Side-chain swaps in a minibinder against a bacterial HEPN domain-containing protein

The binder covered a mostly helical surface of a bacterial HEPN domain-containing protein, where tyrosine, phenylalanine and methionine side chains formed a hydrophobic patch with arginines at its edges. All structures and changes in binding described here were computed, and none was measured.

Target sequence: MRDETVEWITQAEYDIDTAQAMFDAGRYIYSVFMSHLAIEKSLKAMVVEYLGEAPPKTHNLIYLLKLCKVELSDSQVRFIAQLNTAAVAIRYPDELKILIEQYPSSIAEKYLENAREVVKCLKQKAN

Starting binder, 72 residues: DLYAKLSPKQRKLLDEAKRLYRRARASGASEDEAIHKVFQWFLKVEENAPDDDGSFGFGKVMLAFQHWVKEQ

Computed backbone of the complex, before any changes:
């Protein structure tokens, strides 16, 4: 692995830990937000490792996934698309109170579990 | 401790978060409303930060703020 790739992966793993800490504190939408950042950094790690280029400055996970050309399962790709949409809503909520109600612990837990698995999968593929 | 892990720049962000929280509470916001106002502010800070240090340190500041507000 390149040194920059290791740095991106290290940051992604810290973001998963932060997502877990937010979840444990009952801050579910911010757990989902940190899960998105973790996958973003993991995908940026793949761009650096496989393309040898600085990753674009974007939050769009589907764009990054397409750029880095790593293969993930169909269910993981659907999750990434779902997370991409959730992150936009969290950054730019129409009504924050309504948004918070859409993310109970059961939903946020699924996002966190799935994000942890994607980060793990991408880290393995960087080897 | 979480505060000890912060850079001077990150500590400045935490201090601003504390000021924002206190201002919201003084204006009549509930604890939960004030916390969400601060976290929404953090998301805007993250959007405008460079990838190389803003995104990495962002979680540390959020956690430090969450810990601090829990102690209030």
């Amino acid at each position: 692995m390149r040194d920059e790739t290791v740095e991106w992966i290290t940051q992604a793993e810290y973001d998963i830990d932060t997502a877990q800490a937010m979840f444990d504190a009952g801050r579910y939408i911010y757990s989902v937000f940190m899960s998105h950042l973790a996958i973003e950094k993991s995908l940026k790690a793949m761009v650096v490792e496989y393309l040898g280029e600085a990753p674009p400055k974007t939050h769009n996970l589907i764009y990054l996934l397409k750029l880095c050309k790593v293969e993930l399962s169909d269910s993981q790709v659907r999750f990434i698309a779902q997370l991409n949409t959730a992150a936009v809503a969290i950054r730019y909520p129409d009504e924050l109170k309504i948004l918070i109600e859409q993310y109970p612990s059961s939903i946020a837990e699924k996002y966190l579990e799935n994000a942890r698995e994607v980060v793990k999968c991408l880290k393995q593929k960087a080897n | 401790d979480l505060y000890a892990k912060l850079s001077p720049k990150q500590r400045k962000l935490l201090d601003e978060a504390k000021r924002l929280y206190r201002r919201a509470r003084a204006s009549g916001a509930s604890e939960d409303e004030a916390i969400h106002k601060v976290f929404q502010w953090f998301l805007k800070v993250e959007e405008n930060a460079p990838d190389d240090d803003g995104s990495f340190g962002f979680g540390k500041v959020m956690l430090a703020f969450q810990h601090w507000v829990k102690e209030q």

At the start, the binder's second helix laid Phe39 and Leu43 against target Tyr30 and its neighbours, with salt bridges from Asp32 to target Arg27 and from Glu46 to target Arg91. The third helix covered target Met22 and Met34. Each round made swaps in the template, the best design so far, and was judged against it.

Round 1, K60A/Q66N, left predicted affinity about level. Binder Ala60 still lay against target Tyr14, as the lysine had. Asn66 kept the glutamine's hydrogen bond to target Arg27 and touched Met22 in place of Ala25. The shorter side chains seemed able to do similar jobs, and the starting design remained the template.

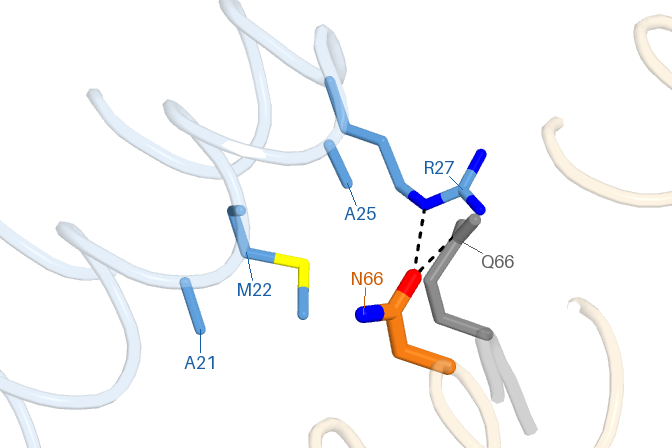
Q66N near target Met22, Ala25 and Arg27, with the old side chain gray, the new one orange and target residues blue. Throughout, dashed lines are the polar contacts of just the one model drawn; the description keeps to bonds found in a majority of the models.

Round 2, Q40N/G59Y, ranked lower. Binder Gln40 had hydrogen-bonded to target Tyr30 and the Ile90 backbone and leaned on Leu96, whereas the shorter Asn40 only grazed Arg91. Tyr59 met target Tyr14 where glycine had made little contact, and the binder moved. Either the lost reach or the added bulk could have been responsible.

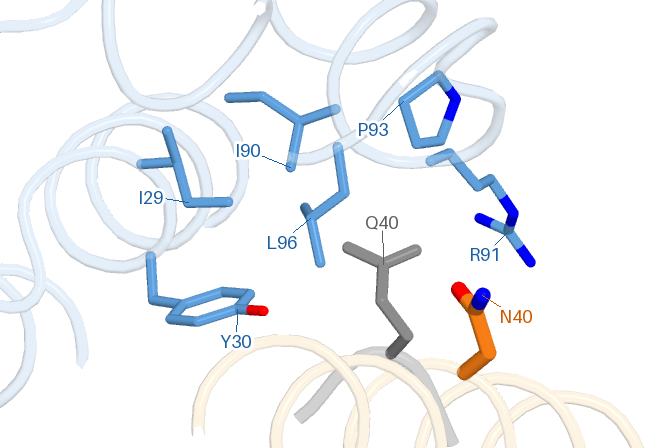
Q40N with target Tyr30, Ile90, Arg91 and Leu96.

F39K, in round 3, brought a large predicted loss. Binder Phe39 had rested against target Met22, Arg27 and Tyr30, and with lysine there the binder could not be placed reliably. A flexible, positive side chain was probably a poor substitute for a ring on a hydrophobic surface beside an arginine.

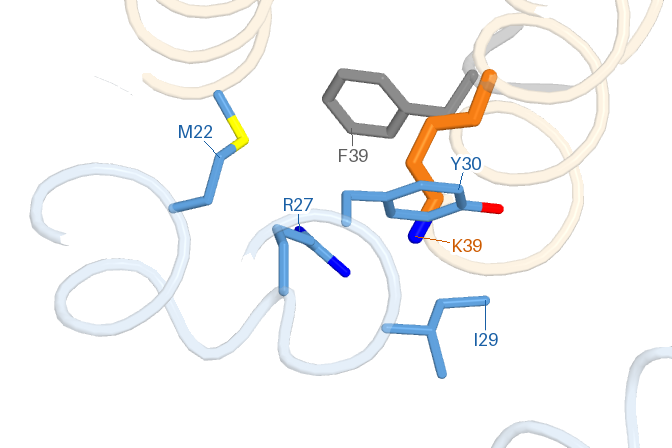
F39K, laid onto the earlier design's pose, with target Met22, Arg27 and Tyr30.

Round 4 tried K44R and ranked about the same. Binder Lys44 had no consistent partner, while arginine hydrogen-bonded to the backbone of target Arg91. The new bond brought no evident benefit, perhaps because exposed polar groups are already well satisfied by water.

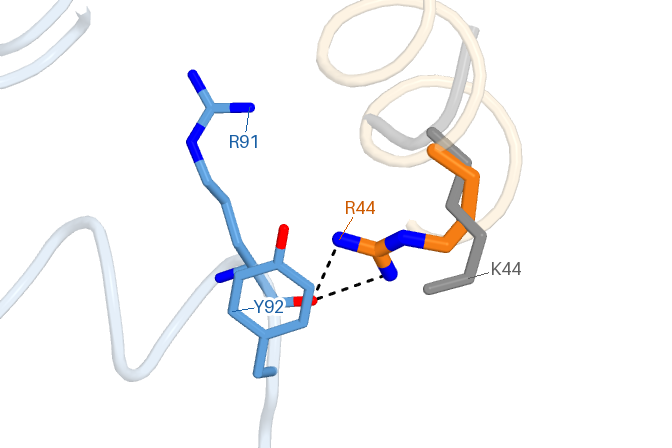
K44R beside target Arg91 and Tyr92.

With F39W/E46D in round 5, predicted affinity fell sharply. Binder Trp39 kept the contacts with target Met22 and Tyr30 but exchanged Arg27 for Met34. Asp46 retained the salt bridge to target Arg91 without reaching Leu37. Binder Phe58 and Met62 also lost contacts with the target's methionines, suggesting that the bigger ring may have disturbed its neighbours.

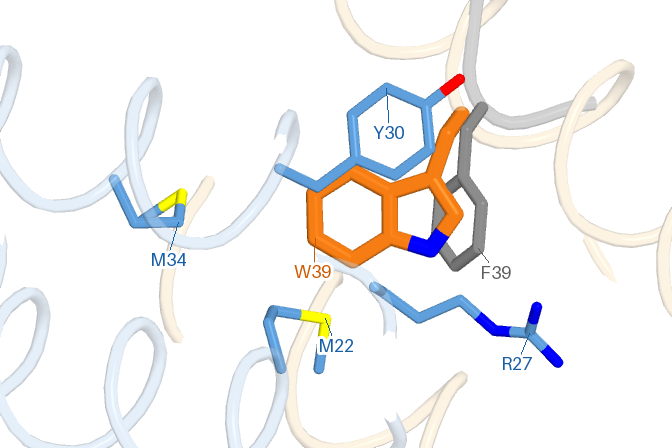
F39W among target Met22, Arg27, Tyr30 and Met34.

Round 6, F56M/K60N, made no clear difference to the ranking. In the binder's loop, Met56 kept the phenylalanine's contact with target Gln11 but not Tyr14, while Asn60 stayed against Tyr14 and added a hydrogen bond to it. This edge of the site appeared to accept varied chemistry.

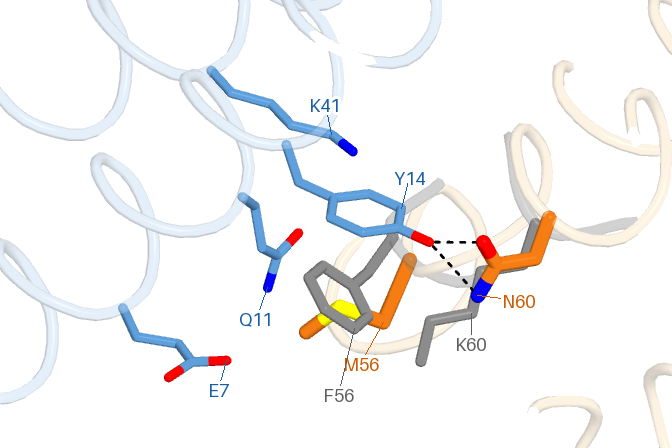
F56M/K60N near target Gln11 and Tyr14.

A large predicted loss followed E47I/L63F in round 7. Binder Glu47 had hydrogen-bonded to target Tyr92, and isoleucine could only lie against Tyr92 and Arg91. Phe63 spread over target Tyr14, Thr18 and Ala21, leaving the leucine's contact with Met22. Removing an acid near an arginine and uncovering the methionine were both plausible costs, but the round did not separate them.

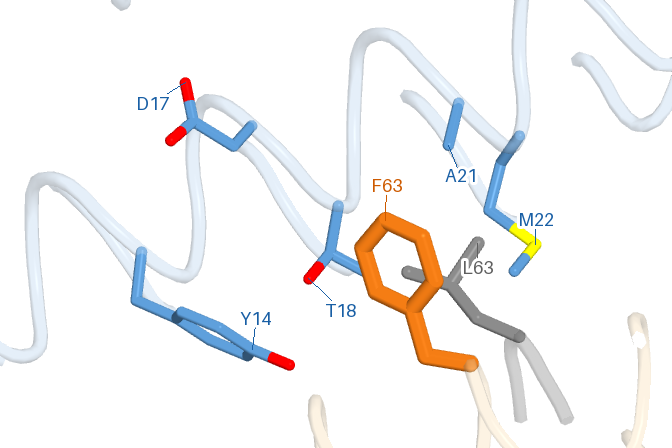
L63F with target Tyr14, Thr18, Ala21 and Met22.

Round 8 took E46D alone, and it ranked lower. Binder Asp46 again kept the bridge to target Arg91 and lost Leu37, and binder Gln66 lost its bond to target Arg27. In this pose the glutamate's length seemed to matter beyond its charge. The drop was smaller than in round 5, implying that F39W had added to that loss.

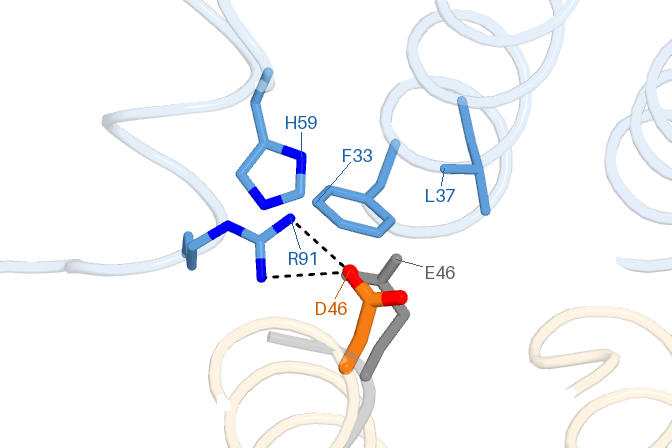
E46D with target Leu37 and Arg91.

Round 9, E47D, gave a predicted gain. Binder residue 47 left target Tyr92 and hydrogen-bonded to target His59, and the binder settled into a different position. Its Glu31 now formed a salt bridge with target Arg27, Asp32 met Ile100 and Ile35 moved onto Tyr30, while Phe39 left Met22 to lie against Tyr30, Phe33 and Ile90. The benefit may have come from this wider rearrangement as much as from the new bond. This design became the template.

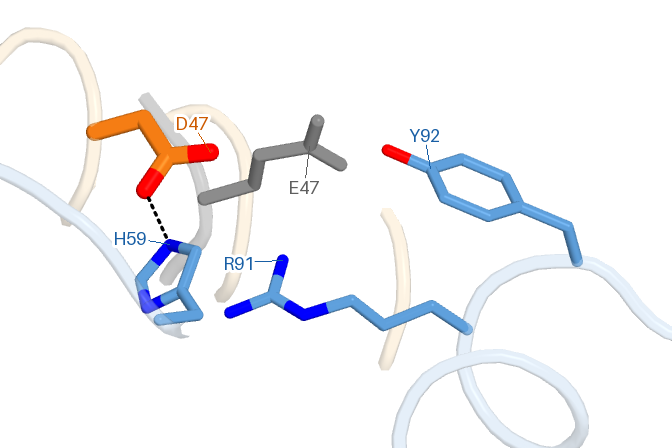
E47D with target His59, Arg91 and Tyr92.

G57F, in round 10, left the ranking essentially unchanged. Binder Gly57, a loop residue, had made no lasting contact, and phenylalanine reached target Gln11. A ring against a polar residue at the rim probably buried too little hydrophobic surface to help.

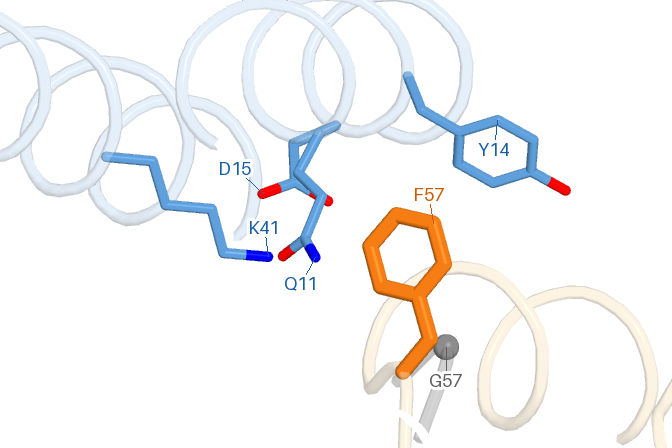
G57F near target Gln11 and Tyr14.

Predicted affinity fell with D47Q/L63A in round 11. Binder Gln47 hydrogen-bonded to target Arg91 in place of His59. Leu63 had covered target Ala21 and Met22, but alanine only brushed Met22. The binder slid back toward its starting arrangement, giving up the new contacts of its Glu31, Asp32 and Ile35. Neither swap was tested alone.

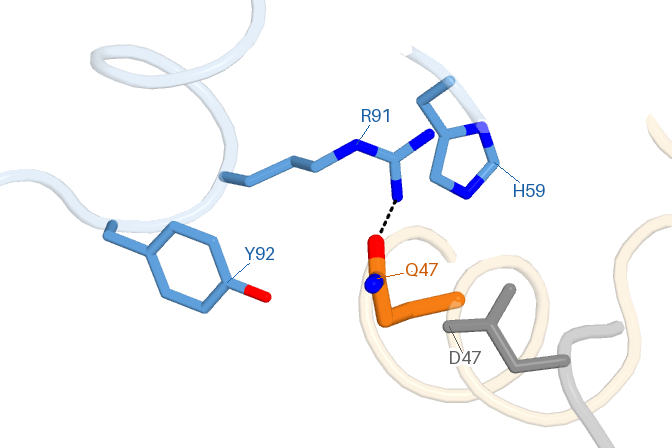
D47Q with target His59, Arg91 and Tyr92.

Round 12, F39L, also ranked below the template. Of the target residues under binder Phe39, leucine kept Tyr30 and lost Phe33 and Ile90, and the binder again slipped toward its earlier position. Hydrophobicity alone was apparently not enough, and a flat ring seemed better suited to spanning this patch.

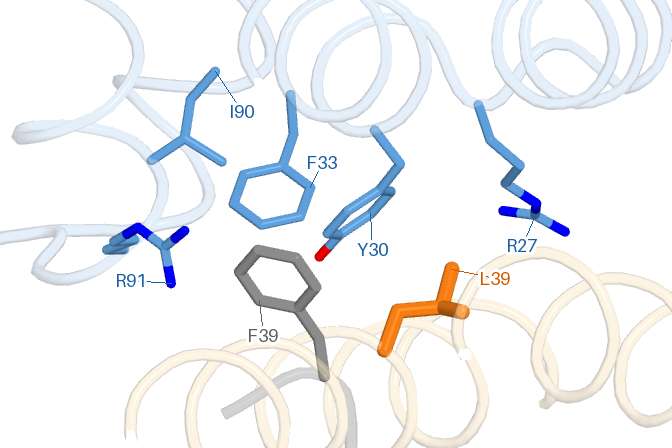
F39L with target Tyr30, Phe33 and Ile90.

In round 13, L43A produced a large predicted loss. Binder Ala43 still touched target Phe33 and Arg91, as leucine had, so its partners alone did not explain the size of the drop. A methyl group probably left unfilled much of the space between them, and the same backward shift appeared.

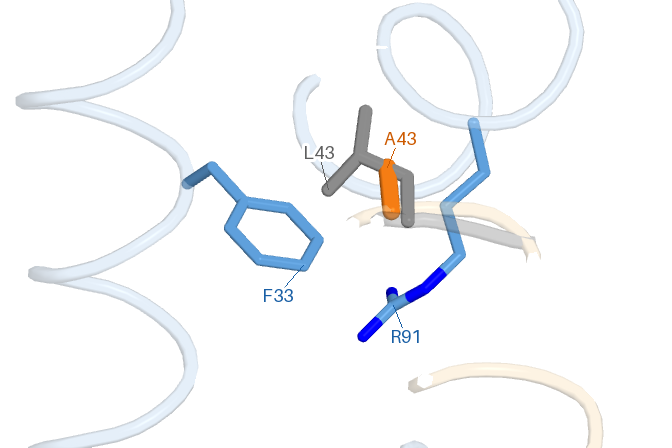
L43A, with the old binder laid onto the new pose, beside target Phe33 and Arg91.

Round 14 made K70H, and predicted affinity fell. Binder Lys70 had lain against target Ala25 and hydrogen-bonded to its backbone, while histidine found no stable partner. The lysine's reach may have helped secure this end of the third helix, since the pose slipped back here too.

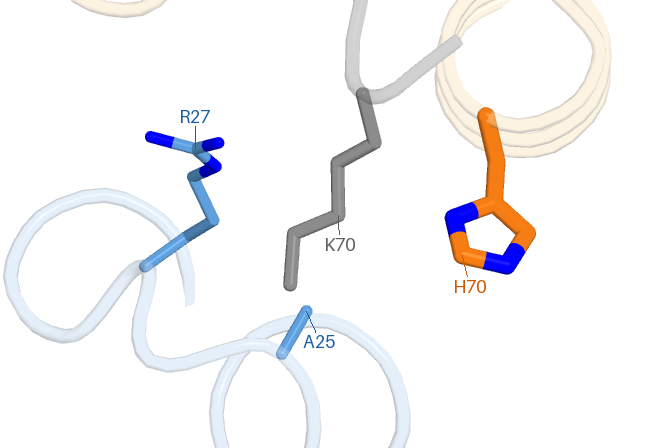
K70H near target Ala25 and Arg27.

E46Q/V69I, in round 15, ranked level with the template. Binder Glu46 had no regular contact in the template's pose, and glutamine only skimmed target Leu37. Ile69, like the valine, was at the fringe of target Arg27. The charge at position 46 seemed dispensable once its original salt bridge was gone.

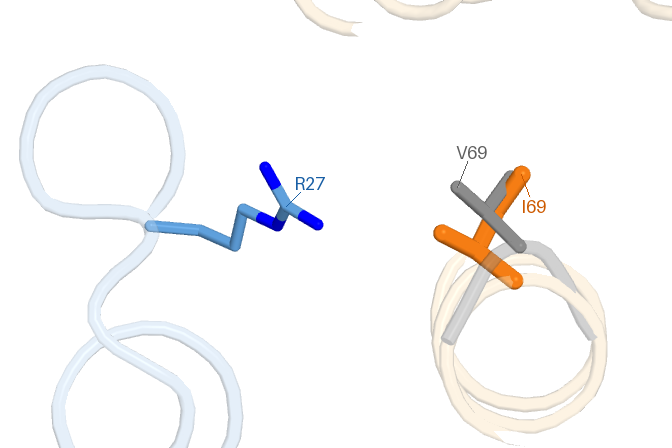
V69I beside target Arg27.

Round 16, F39V/G59T, ranked far lower, and no dependable placement of the binder emerged. Valine removed the ring that had spanned target Tyr30, Phe33 and Ile90, while threonine added a branched side chain where binder Gly59 had lightly touched target Tyr14, Thr18 and Met34. Earlier results made position 39 the likelier cause, though threonine may have contributed.

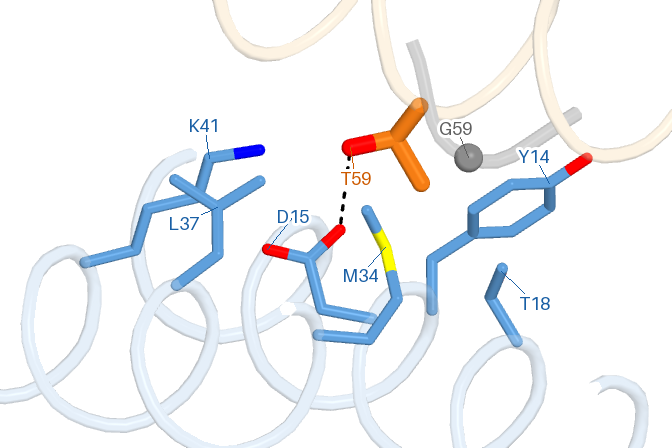
G59T with target Tyr14, Thr18 and Met34.

With L43M/Q66F in round 17, predicted affinity rose. Binder Met43 kept the leucine's contacts with target Phe33 and Arg91. Phe66 gave up the glutamine's hydrogen bond to target Arg27, but stayed against Arg27 and Met22 and also reached Tyr30, which binder Met62 no longer touched. An aromatic ring can sit well against methionine, tyrosine and the flat face of arginine, though the gain could be credited only to the pair. Both swaps joined E47D in the template.

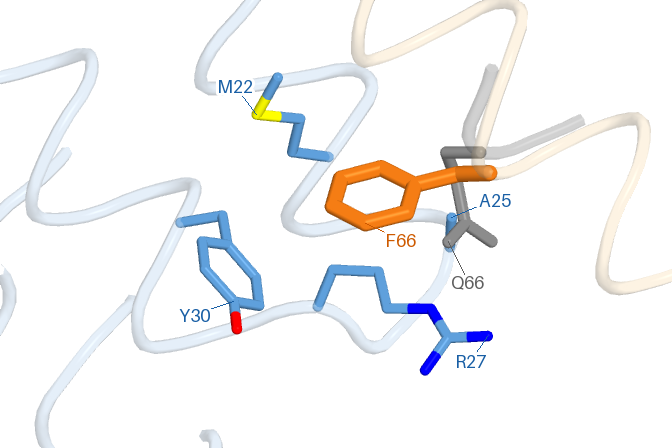
Q66F with target Met22, Arg27 and Tyr30.

Round 18, E31D/G59S, showed neither a predicted gain nor a loss. Binder Asp31 kept the glutamate's salt bridge to target Arg27. Ser59 touched target Tyr14 and hydrogen-bonded to Asp15, where glycine had only glancing contacts, and binder Leu63 traded target Ala21 for Thr18. Either acid seemed able to reach the arginine.

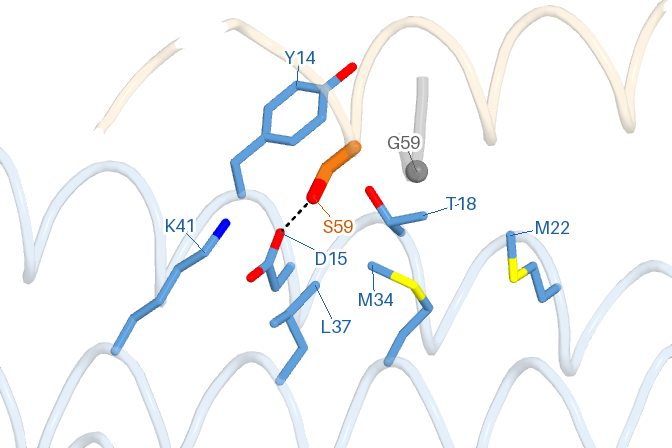
G59S from round 18 with target Tyr14, Asp15 and Thr18.

G59S alone, in round 19, again ranked about even. Binder Ser59 made the same contacts with target Tyr14 and Asp15, so a small polar side chain appeared to fit without helping. The similar result suggested that E31D had been close to neutral as well.

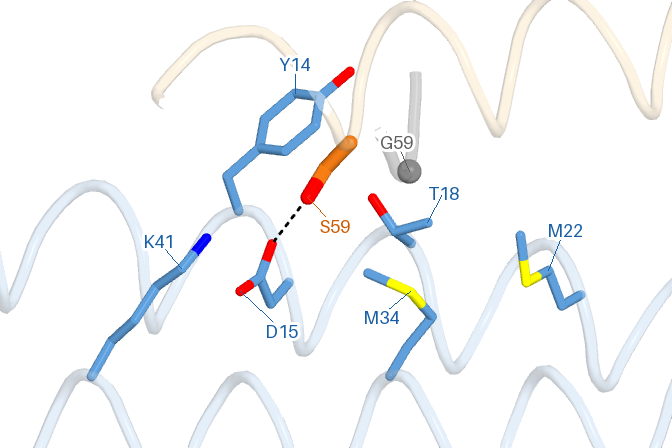
G59S from round 19 with target Tyr14, Asp15 and Met34.

The best design was the round 17 template, carrying L43M/E47D/Q66F. It ranked higher than the start, and its interface was predicted with confidence.

Final binder: DLYAKLSPKQRKLLDEAKRLYRRARASGASEDEAIHKVFQWFMKVEDNAPDDDGSFGFGKVMLAFFHWVKEQ

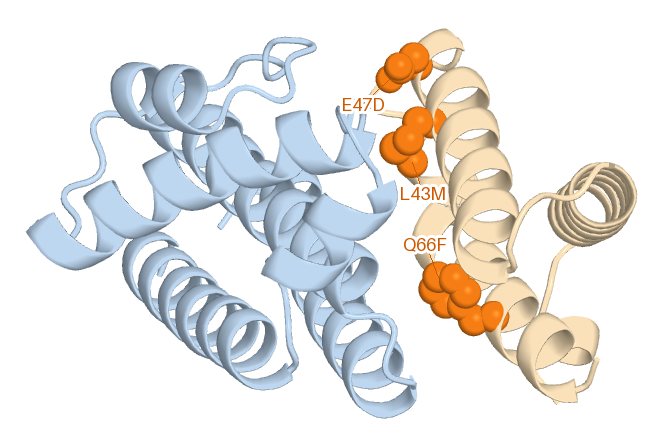
The whole final complex, with the target pale blue, the binder pale orange and side chains that differ from the start as orange spheres.

The predictions favored close hydrophobic cover of target Met22, Tyr30, Phe33 and Ile90. Binder position 39 did best as phenylalanine, with every replacement tried ranking lower, alone or in a pair. Position 43 needed a sizeable nonpolar side chain, leucine or methionine, against target Phe33 and Arg91. The best design also put phenylalanine at 66 against target Met22, Arg27 and Tyr30, and retained Met62 and Leu63 over Met22 and Phe58 against Met34 and Leu37.

Around that core, the predictions favored aspartate at binder position 47, which in the final model formed a salt bridge with target Arg91, and accepted either acid at 31 facing target Arg27. Binder His36 and Gln40 supplied hydrogen bonds to target Tyr30 and the backbone of Ile90 and Arg91, and lysine was preferred to histidine at 70. The changes to avoid were replacing the ring at 39, cutting 43 down to alanine and, in the starting pose, shortening Glu46. Added contacts from binder positions 44, 57 and 60, or from serine at 59, brought no predicted gain.